Editing a nanobody against a WYL domain-containing protein

The target is a WYL domain-containing protein from Thalassobacillus, possibly a single domain of it: MNGVLHRAQDSGKKLEMIYVSCDNQITHRIVKVLQVNEEEILAFCYKRRQVRRFKKNNILSVGSIRKQIGA

The starting binder is this nanobody, numbered sequentially along its chain: QVQLQESGGGLVAAGGSLRLSCAASGNVSSIIVDGWYRQAPGKERELVASIVTPELISYADSVKGRFTISRDNAKNTVYLAMASLKPEDTAVYYCAALTAAGVPGPDSDGRDYNYWGQGTQVTVSS

The two are predicted to dock like this:
Amino acid sequence: MNGVLHRAQDSGKKLEMIYVSCDNQITHRIVKVLQVNEEEILAFCYKRRQVRRFKKNNILSVGSIRKQIGA
Amino acid sequence: QVQLQESGGGLVAAGGSLRLSCAASGNVSSIIVDGWYRQAPGKERELVASIVTPELISYADSVKGRFTISRDNAKNTVYLAMASLKPEDTAVYYCAALTAAGVPGPDSDGRDYNYWGQGTQVTVSS
Repeated sequence: MNGVLHRAQDSGKKLEMIYVSCDNQITHRIVKVLQVNEEEILAFCYKRRQVRRFKKNNILSVGSIRKQIGA
Repeated sequence: QVQLQESGGGLVAAGGSLRLSCAASGNVSSIIVDGWYRQAPGKERELVASIVTPELISYADSVKGRFTISRDNAKNTVYLAMASLKPEDTAVYYCAALTAAGVPGPDSDGRDYNYWGQGTQVTVSS
């Protein structure tokens, strides 16, 4: 996970992130990683259009953006 | 600590242009987001523009296409270029910064910038 996060920070590419919120809800987010710290990351959330702080321990997965198959 | 100082305000005729500057000093490397807000008399302060990176810029709908935010990292200065000014753009304009320490968690509704300038008056005459 840390390798993917650092490469995303360096490239500026968007990531799909699956994150467990404080009320234990699993959320899907599209983010741009701005800063990778030891226990947290700072990332821009495209849906909210705001920067947020994410705990690494609550990140279930990160990956490259997949193309959506439209109707 | 970050200190922010606006400049470039003044009186301008409708249809005119101004460029505001926001000089940052102190721990400027900690700034993650820069923004411009405005407050007209009797109204709440509103977001005008924000910049996270040159590729991540946001504008209020009322100023889109007329205002441009930019950042000069060598001078630690953020600009707001305002064109096609209207009387309703009359307000005190504030620059604001969000530092890494101020970034909220993902479930927060907050948009708090944790440092603010003193404001500069922009007056657009009819």

All structures and effects below come from a prediction model, not from measurement, and may not reflect real binding.

Step 1. Problem: Is the binder edit Pro106 to Ile, in CDR3, predicted to enhance affinity, reduce it or leave it alone? Solution: Enhance it. Proline packs against the target's Tyr19 and Phe54. Isoleucine keeps both, adds the target's Arg29, Cys45 and Arg52, and forms backbone hydrogen bonds with Arg48, Arg52 and Arg53. A branched hydrophobic side chain and a freed backbone NH probably outweigh the salt bridge lost between binder Asp107 and target Arg29. This variant becomes the template, the best design so far, on which further edits are made.

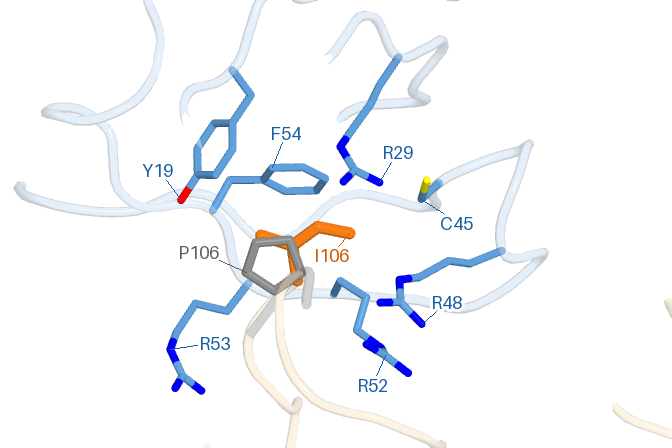
Pro106 to Ile, with the old side chain gray, the new one orange and target residues, including Tyr19, Arg29 and Phe54, blue. Dashes in these pictures mark polar contacts in a single prediction; some don't hold up in repeat predictions, and the text doesn't count them.

Step 2. Problem: Is Pro104 to Asn, in CDR3, expected to harm or help the complex? Solution: It is very harmful in the model. Proline rests against the target's Arg52 and makes a backbone-to-backbone hydrogen bond with Arg53. With asparagine, the model cannot place the binder reliably, so there are no new contacts to compare. The rigid ring may hold the loop in shape, and it stays.

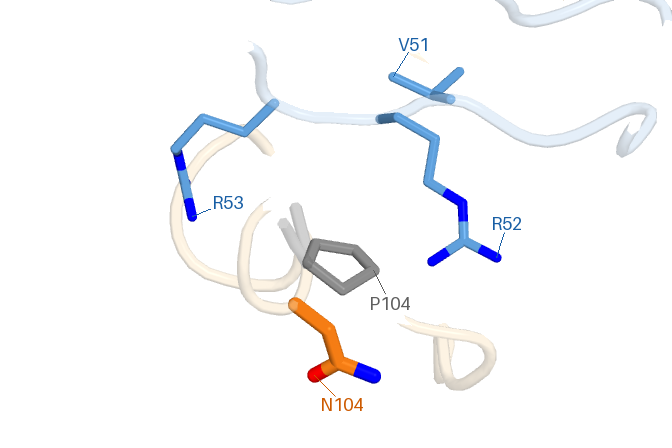
Pro104 to Asn, beside target Val51, Arg52 and Arg53.

Step 3. Problem: What is the verdict on Arg111 to Tyr, in CDR3: a help, a hindrance or neither for predicted binding? Solution: A help. Arginine packs only on the target's Gln50, while tyrosine also lies against Arg52 and hydrogen bonds to the Val51 backbone. Binder Ala100 gains a backbone hydrogen bond to target Arg53 and Ile106 touches target Arg48, though Gly110 loses its bond to target Arg52. A neutral ring plausibly suits this arginine-rich surface better than another positive charge. Tyr111 joins the template.

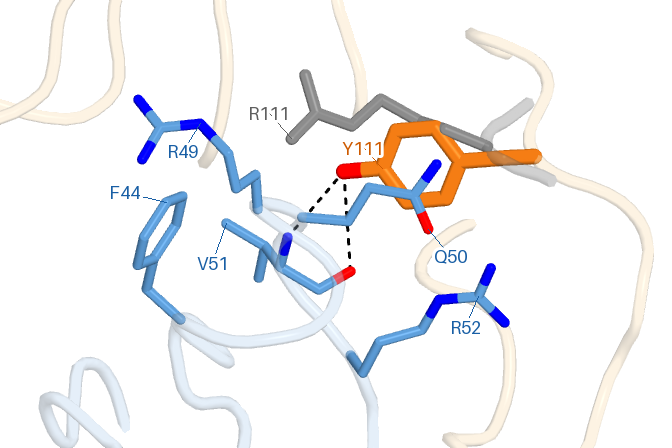
Arg111 to Tyr, near target Gln50, Val51 and Arg52.

Step 4. Problem: Suppose the budget covers only variants predicted to bind better. Does Pro104 to Asp qualify? Solution: It doesn't; predicted binding drops sharply. Aspartate keeps the backbone bond with the target's Arg53 but gives up proline's packing on Arg52. Binder Ile106 also loses target Arg48, and Tyr111 loses its bond to target Val51. With asparagine and aspartate both faring badly, the proline ring itself seems to matter.

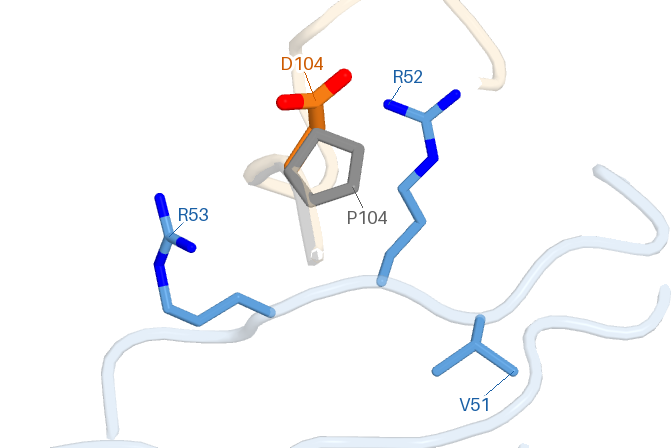
Pro104 to Asp, with target Val51, Arg52 and Arg53.

Step 5. Problem: How does Gly105 to Asp, in CDR3, affect the computed favourability of binding? Solution: It goes up. Both residues make the same backbone hydrogen bond to the target's Arg52, and binder Ile106 loses its packing on target Arg48, so the contacts don't explain the gain. A negative charge near the target's Arg53 and Lys55 may help, as may a less flexible backbone. Asp105 is carried forward.

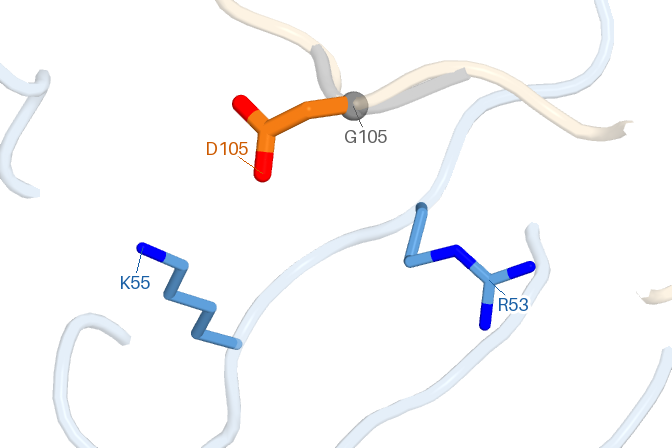
Gly105 to Asp, near target Arg53 and Lys55.

Step 6. Problem: Categorise Val52 to Pro, in the binder's CDR2: is it predicted to be affinity-enhancing, affinity-reducing or affinity-neutral? Solution: Affinity-reducing. Valine packs on the target's Leu34 and Val51, whereas proline touches only Phe44. Proline probably fits this hydrophobic patch less well and may strain the local backbone. The template keeps valine.

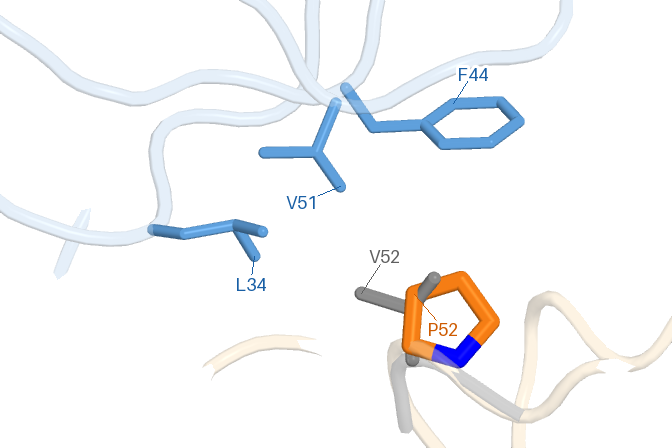
Val52 to Pro, facing target Leu34, Phe44 and Val51.

Step 7. Problem: In the model, is Leu56 to Ile, in CDR2, harmful or helpful? Solution: Neither; it is roughly neutral. Leucine packs on the target's Phe44 and Tyr46, and isoleucine keeps only Phe44. Hydrophobic contact with that one ring may be enough. With nothing gained, leucine stays.

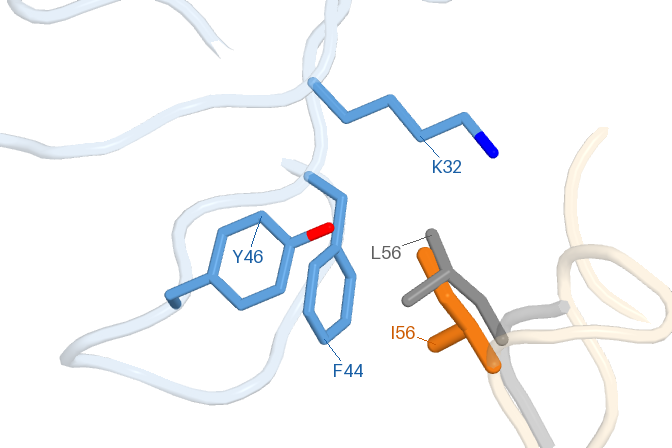
Leu56 to Ile, beside target Lys32, Phe44 and Tyr46.

Step 8. Problem: Would Ser108 to Thr, in CDR3, help or hinder predicted binding? Solution: Neither, really. Serine's backbone hydrogen bonds to the target's Arg48 and Arg52, and threonine retains the Arg52 bond. Because these contacts use the main chain, an extra methyl group probably matters little. The template is unchanged.

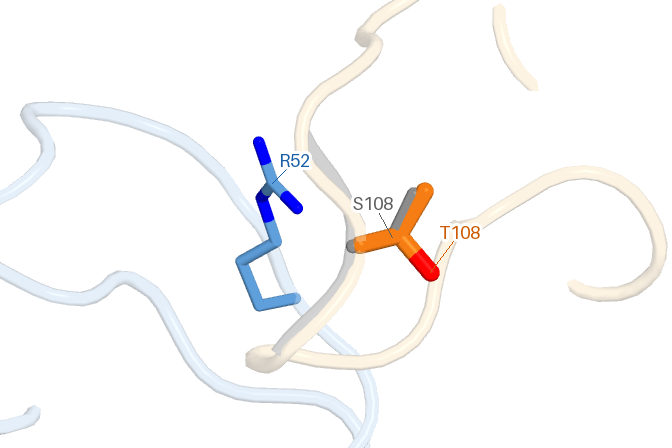
Ser108 to Thr, next to target Arg52.

Step 9. Problem: Does Asp107 to Tyr, in CDR3, qualify as a predicted improvement? Solution: It doesn't; modelled binding falls a long way. Aspartate packs on the target's Ser21 and Cys22 and hydrogen bonds to the Cys22 backbone. Tyrosine packs on Tyr19 and Ser21 but lets go of Cys22. Binder Tyr111 also loses its bond to target Val51, while Val52 picks up target Phe44. A small acidic hydrogen-bond acceptor seems to suit this spot far better than a bulky ring.

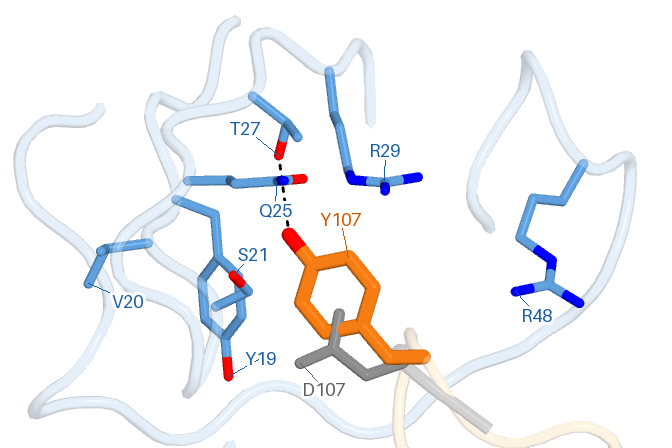
Asp107 to Tyr, among target residues including Tyr19, Ser21 and Arg29.

Step 10. Problem: What happens to the computed favourability of binding with Gly110 to Glu, in CDR3? Solution: It is essentially unaffected. Either residue only grazes the target's Arg52, and binder Pro104 loses its packing on that arginine. The added charge finds no salt bridge, which may be why it brings no benefit. Glycine stays.

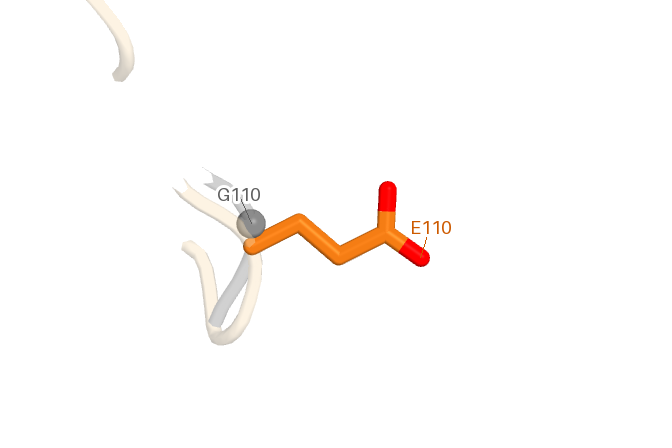
Gly110 to Glu, with no target residue close enough to be drawn.

Step 11. Problem: How would you classify the predicted effect of Ser108 to His on affinity? Solution: Affinity-neutral. Like threonine, histidine keeps the backbone bond to the target's Arg52 and drops the one to Arg48, which binder Ile106 now packs against. The ring finds no partner of its own, and the edit is not kept.

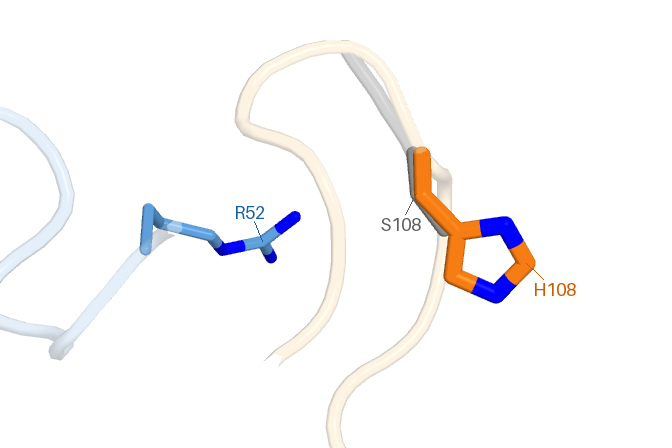
Ser108 to His, next to target Arg52.

Step 12. Problem: Is Ile106 to Arg expected to be harmful or helpful to the complex? Solution: Harmful. Isoleucine's broad packing and backbone bonds vanish, and arginine only brushes the target's Cys22, Gln50 and Arg52. Binder Asp107 trades target Ser21 and Cys22 for a salt bridge with Arg29 and packing on Arg48. Binder Pro104 slips off target Arg52, while Asp105 meets target Arg53. A positive side chain is probably unwelcome in a hydrophobic site lined with arginines.

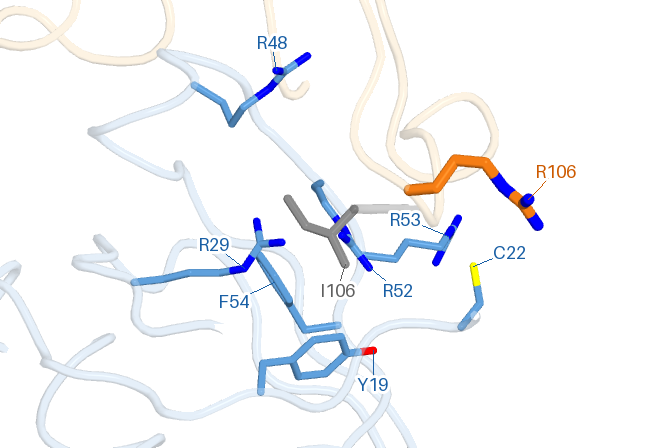
Ile106 to Arg, with target Tyr19, Arg29, Arg52 and Phe54 among its neighbours.

Step 13. Problem: Is Asp109 to Val, in CDR3, a help, a hindrance or neither for modelled binding? Solution: Neither. Both residues make only glancing contact with the target's Arg52, and binder Pro104 loses its packing there without evident cost. Position 109 probably lies too far out for its chemistry to matter much. Aspartate remains.

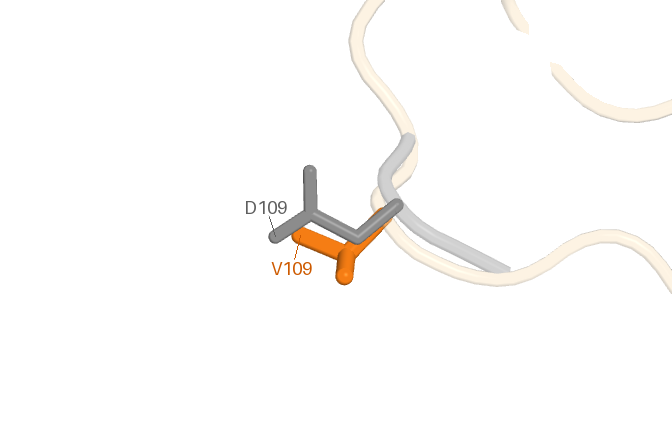
Asp109 to Val, with no target residue near enough to show.

Step 14. Problem: If only predicted gains in binding make the cut, does Glu55 to Arg, in CDR2, get through? Solution: It doesn't; predicted binding goes down. Glutamate lightly touches the target's Lys32, while arginine makes no consistent contact. So faint a contact says little, but the acid may supply an attraction to this basic target that arginine turns into repulsion. Glutamate stays.

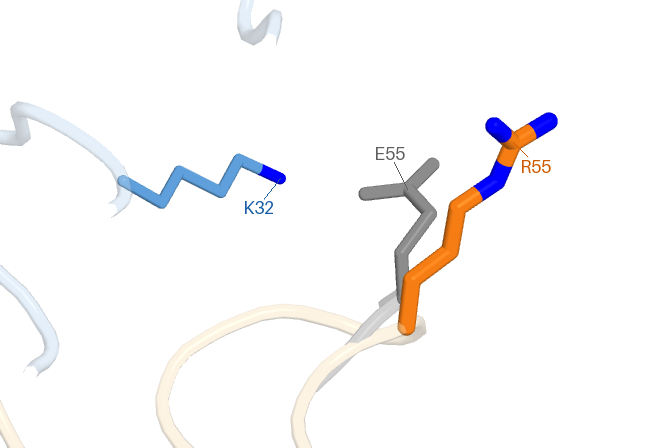
Glu55 to Arg, near target Lys32.

Step 15. Problem: How is the computed favourability of binding affected by Ile106 to Pro, restoring the starting residue? Solution: It goes down steeply. Proline retains only the target's Tyr19 and Phe54, losing the packing on Arg29, Cys45 and Arg52 and the backbone bonds with Arg48 and Arg53. Binder Val52 gains target Phe44, evidently too little to compensate. Even with Asp105 and Tyr111 present, the template appears to depend on isoleucine.

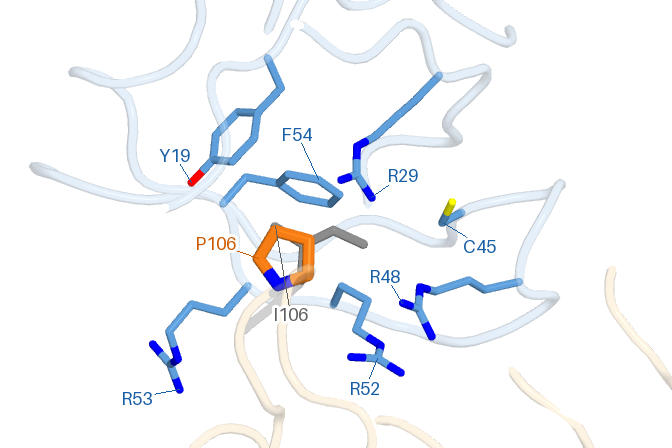
Ile106 to Pro, amid target residues including Tyr19, Cys45, Arg53 and Phe54.

Step 16. Problem: Categorise Ser108 to Tyr: does it raise, lower or preserve predicted affinity? Solution: It roughly preserves it. Again the backbone bond to the target's Arg52 survives and the one to Arg48 goes. Binder Val52, Ile106 and Gly110 gain contacts with target Phe44, Arg48 and Arg52 respectively, to no net benefit. The side chain here seems to contribute little, and serine stays.

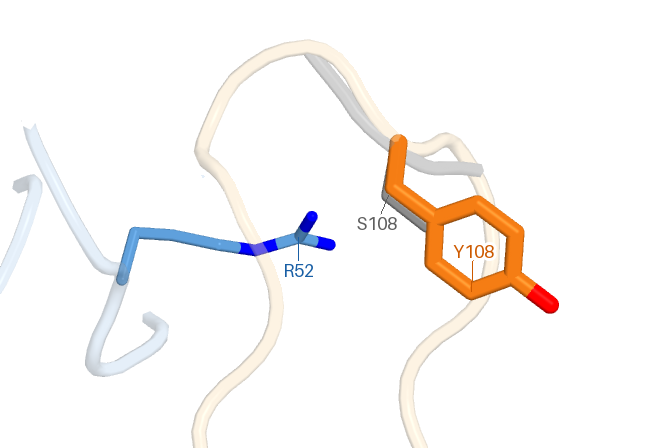
Ser108 to Tyr, next to target Arg52.

Step 17. Problem: Does the model find Ile106 to Lys harmful or helpful? Solution: Very harmful. Lysine abandons isoleucine's contacts and merely skims the target's Gln50 and Arg52. Binder Asp107 leaves target Ser21 and Cys22, packs on Arg48 and forms salt bridges with Arg29 and Arg52, while Pro104 loses target Arg52. As with arginine, new salt bridges apparently cannot make up for vacating the hydrophobic site.

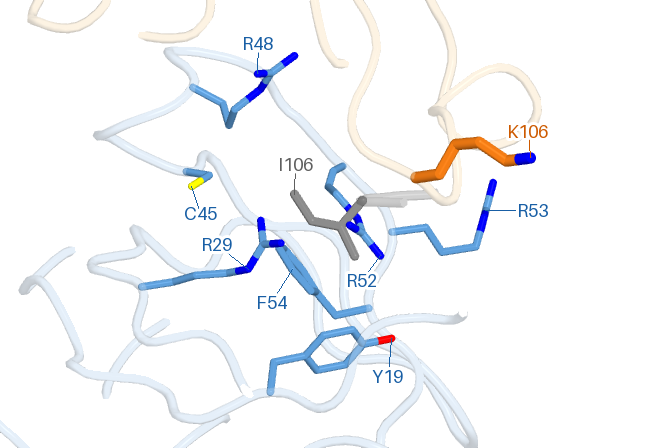
Ile106 to Lys, with target Tyr19, Arg29, Arg48, Arg52 and Phe54 nearby.

Step 18. Problem: What is the verdict on Ile106 to Tyr for predicted binding? Solution: A hindrance. Tyrosine keeps the backbone bonds and most of the packing, adds contact with the target's Arg48 and a hydrogen bond to Arg29, but loses Cys45. The contacts alone don't clearly explain the decline. A large, flat ring may fit the site less snugly than compact isoleucine, which is retained.

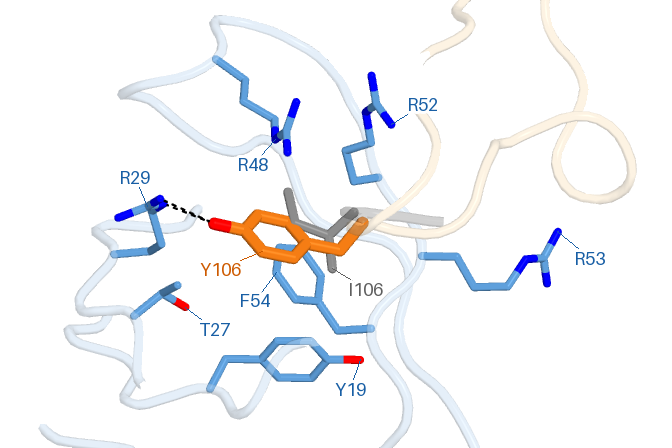
Ile106 to Tyr, among target residues including Tyr19, Arg29, Arg48 and Phe54.

Step 19. Problem: With a budget only for predicted improvements, does Glu55 to Trp qualify? Solution: It doesn't; modelled binding drops heavily. Where glutamate hardly reaches the target's Lys32, tryptophan packs on Lys32 and Leu34. Binder Ile106 gains target Arg48, but Leu56 loses target Tyr46. Both replacements at position 55 remove an acid, and tryptophan's bulk may also disturb CDR2. The template keeps glutamate.

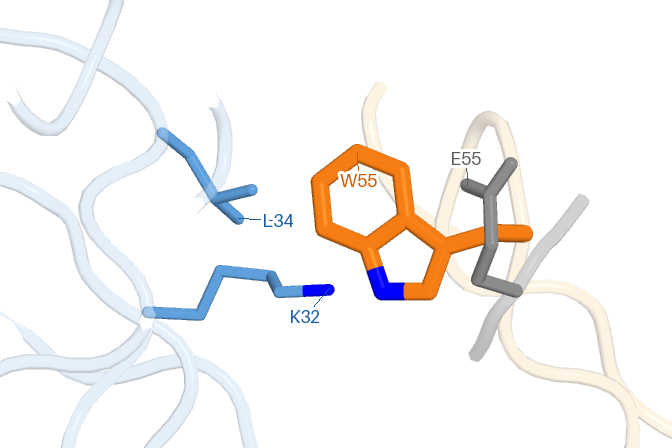
Glu55 to Trp, beside target Lys32 and Leu34.

The best design overall carries Pro106 to Ile, Arg111 to Tyr and Gly105 to Asp. It is predicted to bind far better than the starting nanobody, with a confidently modelled interface. Its sequence is: QVQLQESGGGLVAAGGSLRLSCAASGNVSSIIVDGWYRQAPGKERELVASIVTPELISYADSVKGRFTISRDNAKNTVYLAMASLKPEDTAVYYCAALTAAGVPDIDSDGYDYNYWGQGTQVTVSS

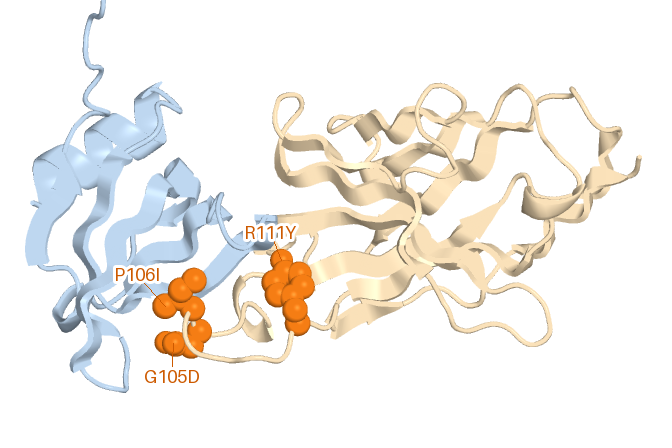
The whole final complex, with the target pale blue, the binder pale orange and the side chains that differ from the start as orange spheres.

So what does this target want? The predictions favour a CDR3 whose backbone hydrogen bonds with the target's Arg52 and Arg53. Binder Val103 packs along that strand, and position 104 does best as a rigid proline. Position 106 favours a compact, branched hydrophobic side chain against the target's Tyr19, Cys45 and Phe54. Aspartate is preferred on either side of it, at 105 and 107, and tyrosine at 111 can both pack and hydrogen bond to the target's backbone.

A second, hydrophobic patch uses binder Ile32, Val33, Val52 and Leu56 against the target's Leu34, Leu42, Phe44, Tyr46 and Val51, though Ile32, Val33 and Val103 are never varied here. Isoleucine serves about as well at binder position 56, and positions 108 to 110 tolerate every edit tried without predicted gain.

The predictions argue against positive charge at binder positions 55, 106 and 111, bulky rings at 55, 106 and 107, proline at 52 or 106, and asparagine or aspartate at 104. They favour keeping Glu55 despite its faint contact, and preserving the fit at 106 over collecting extra salt bridges.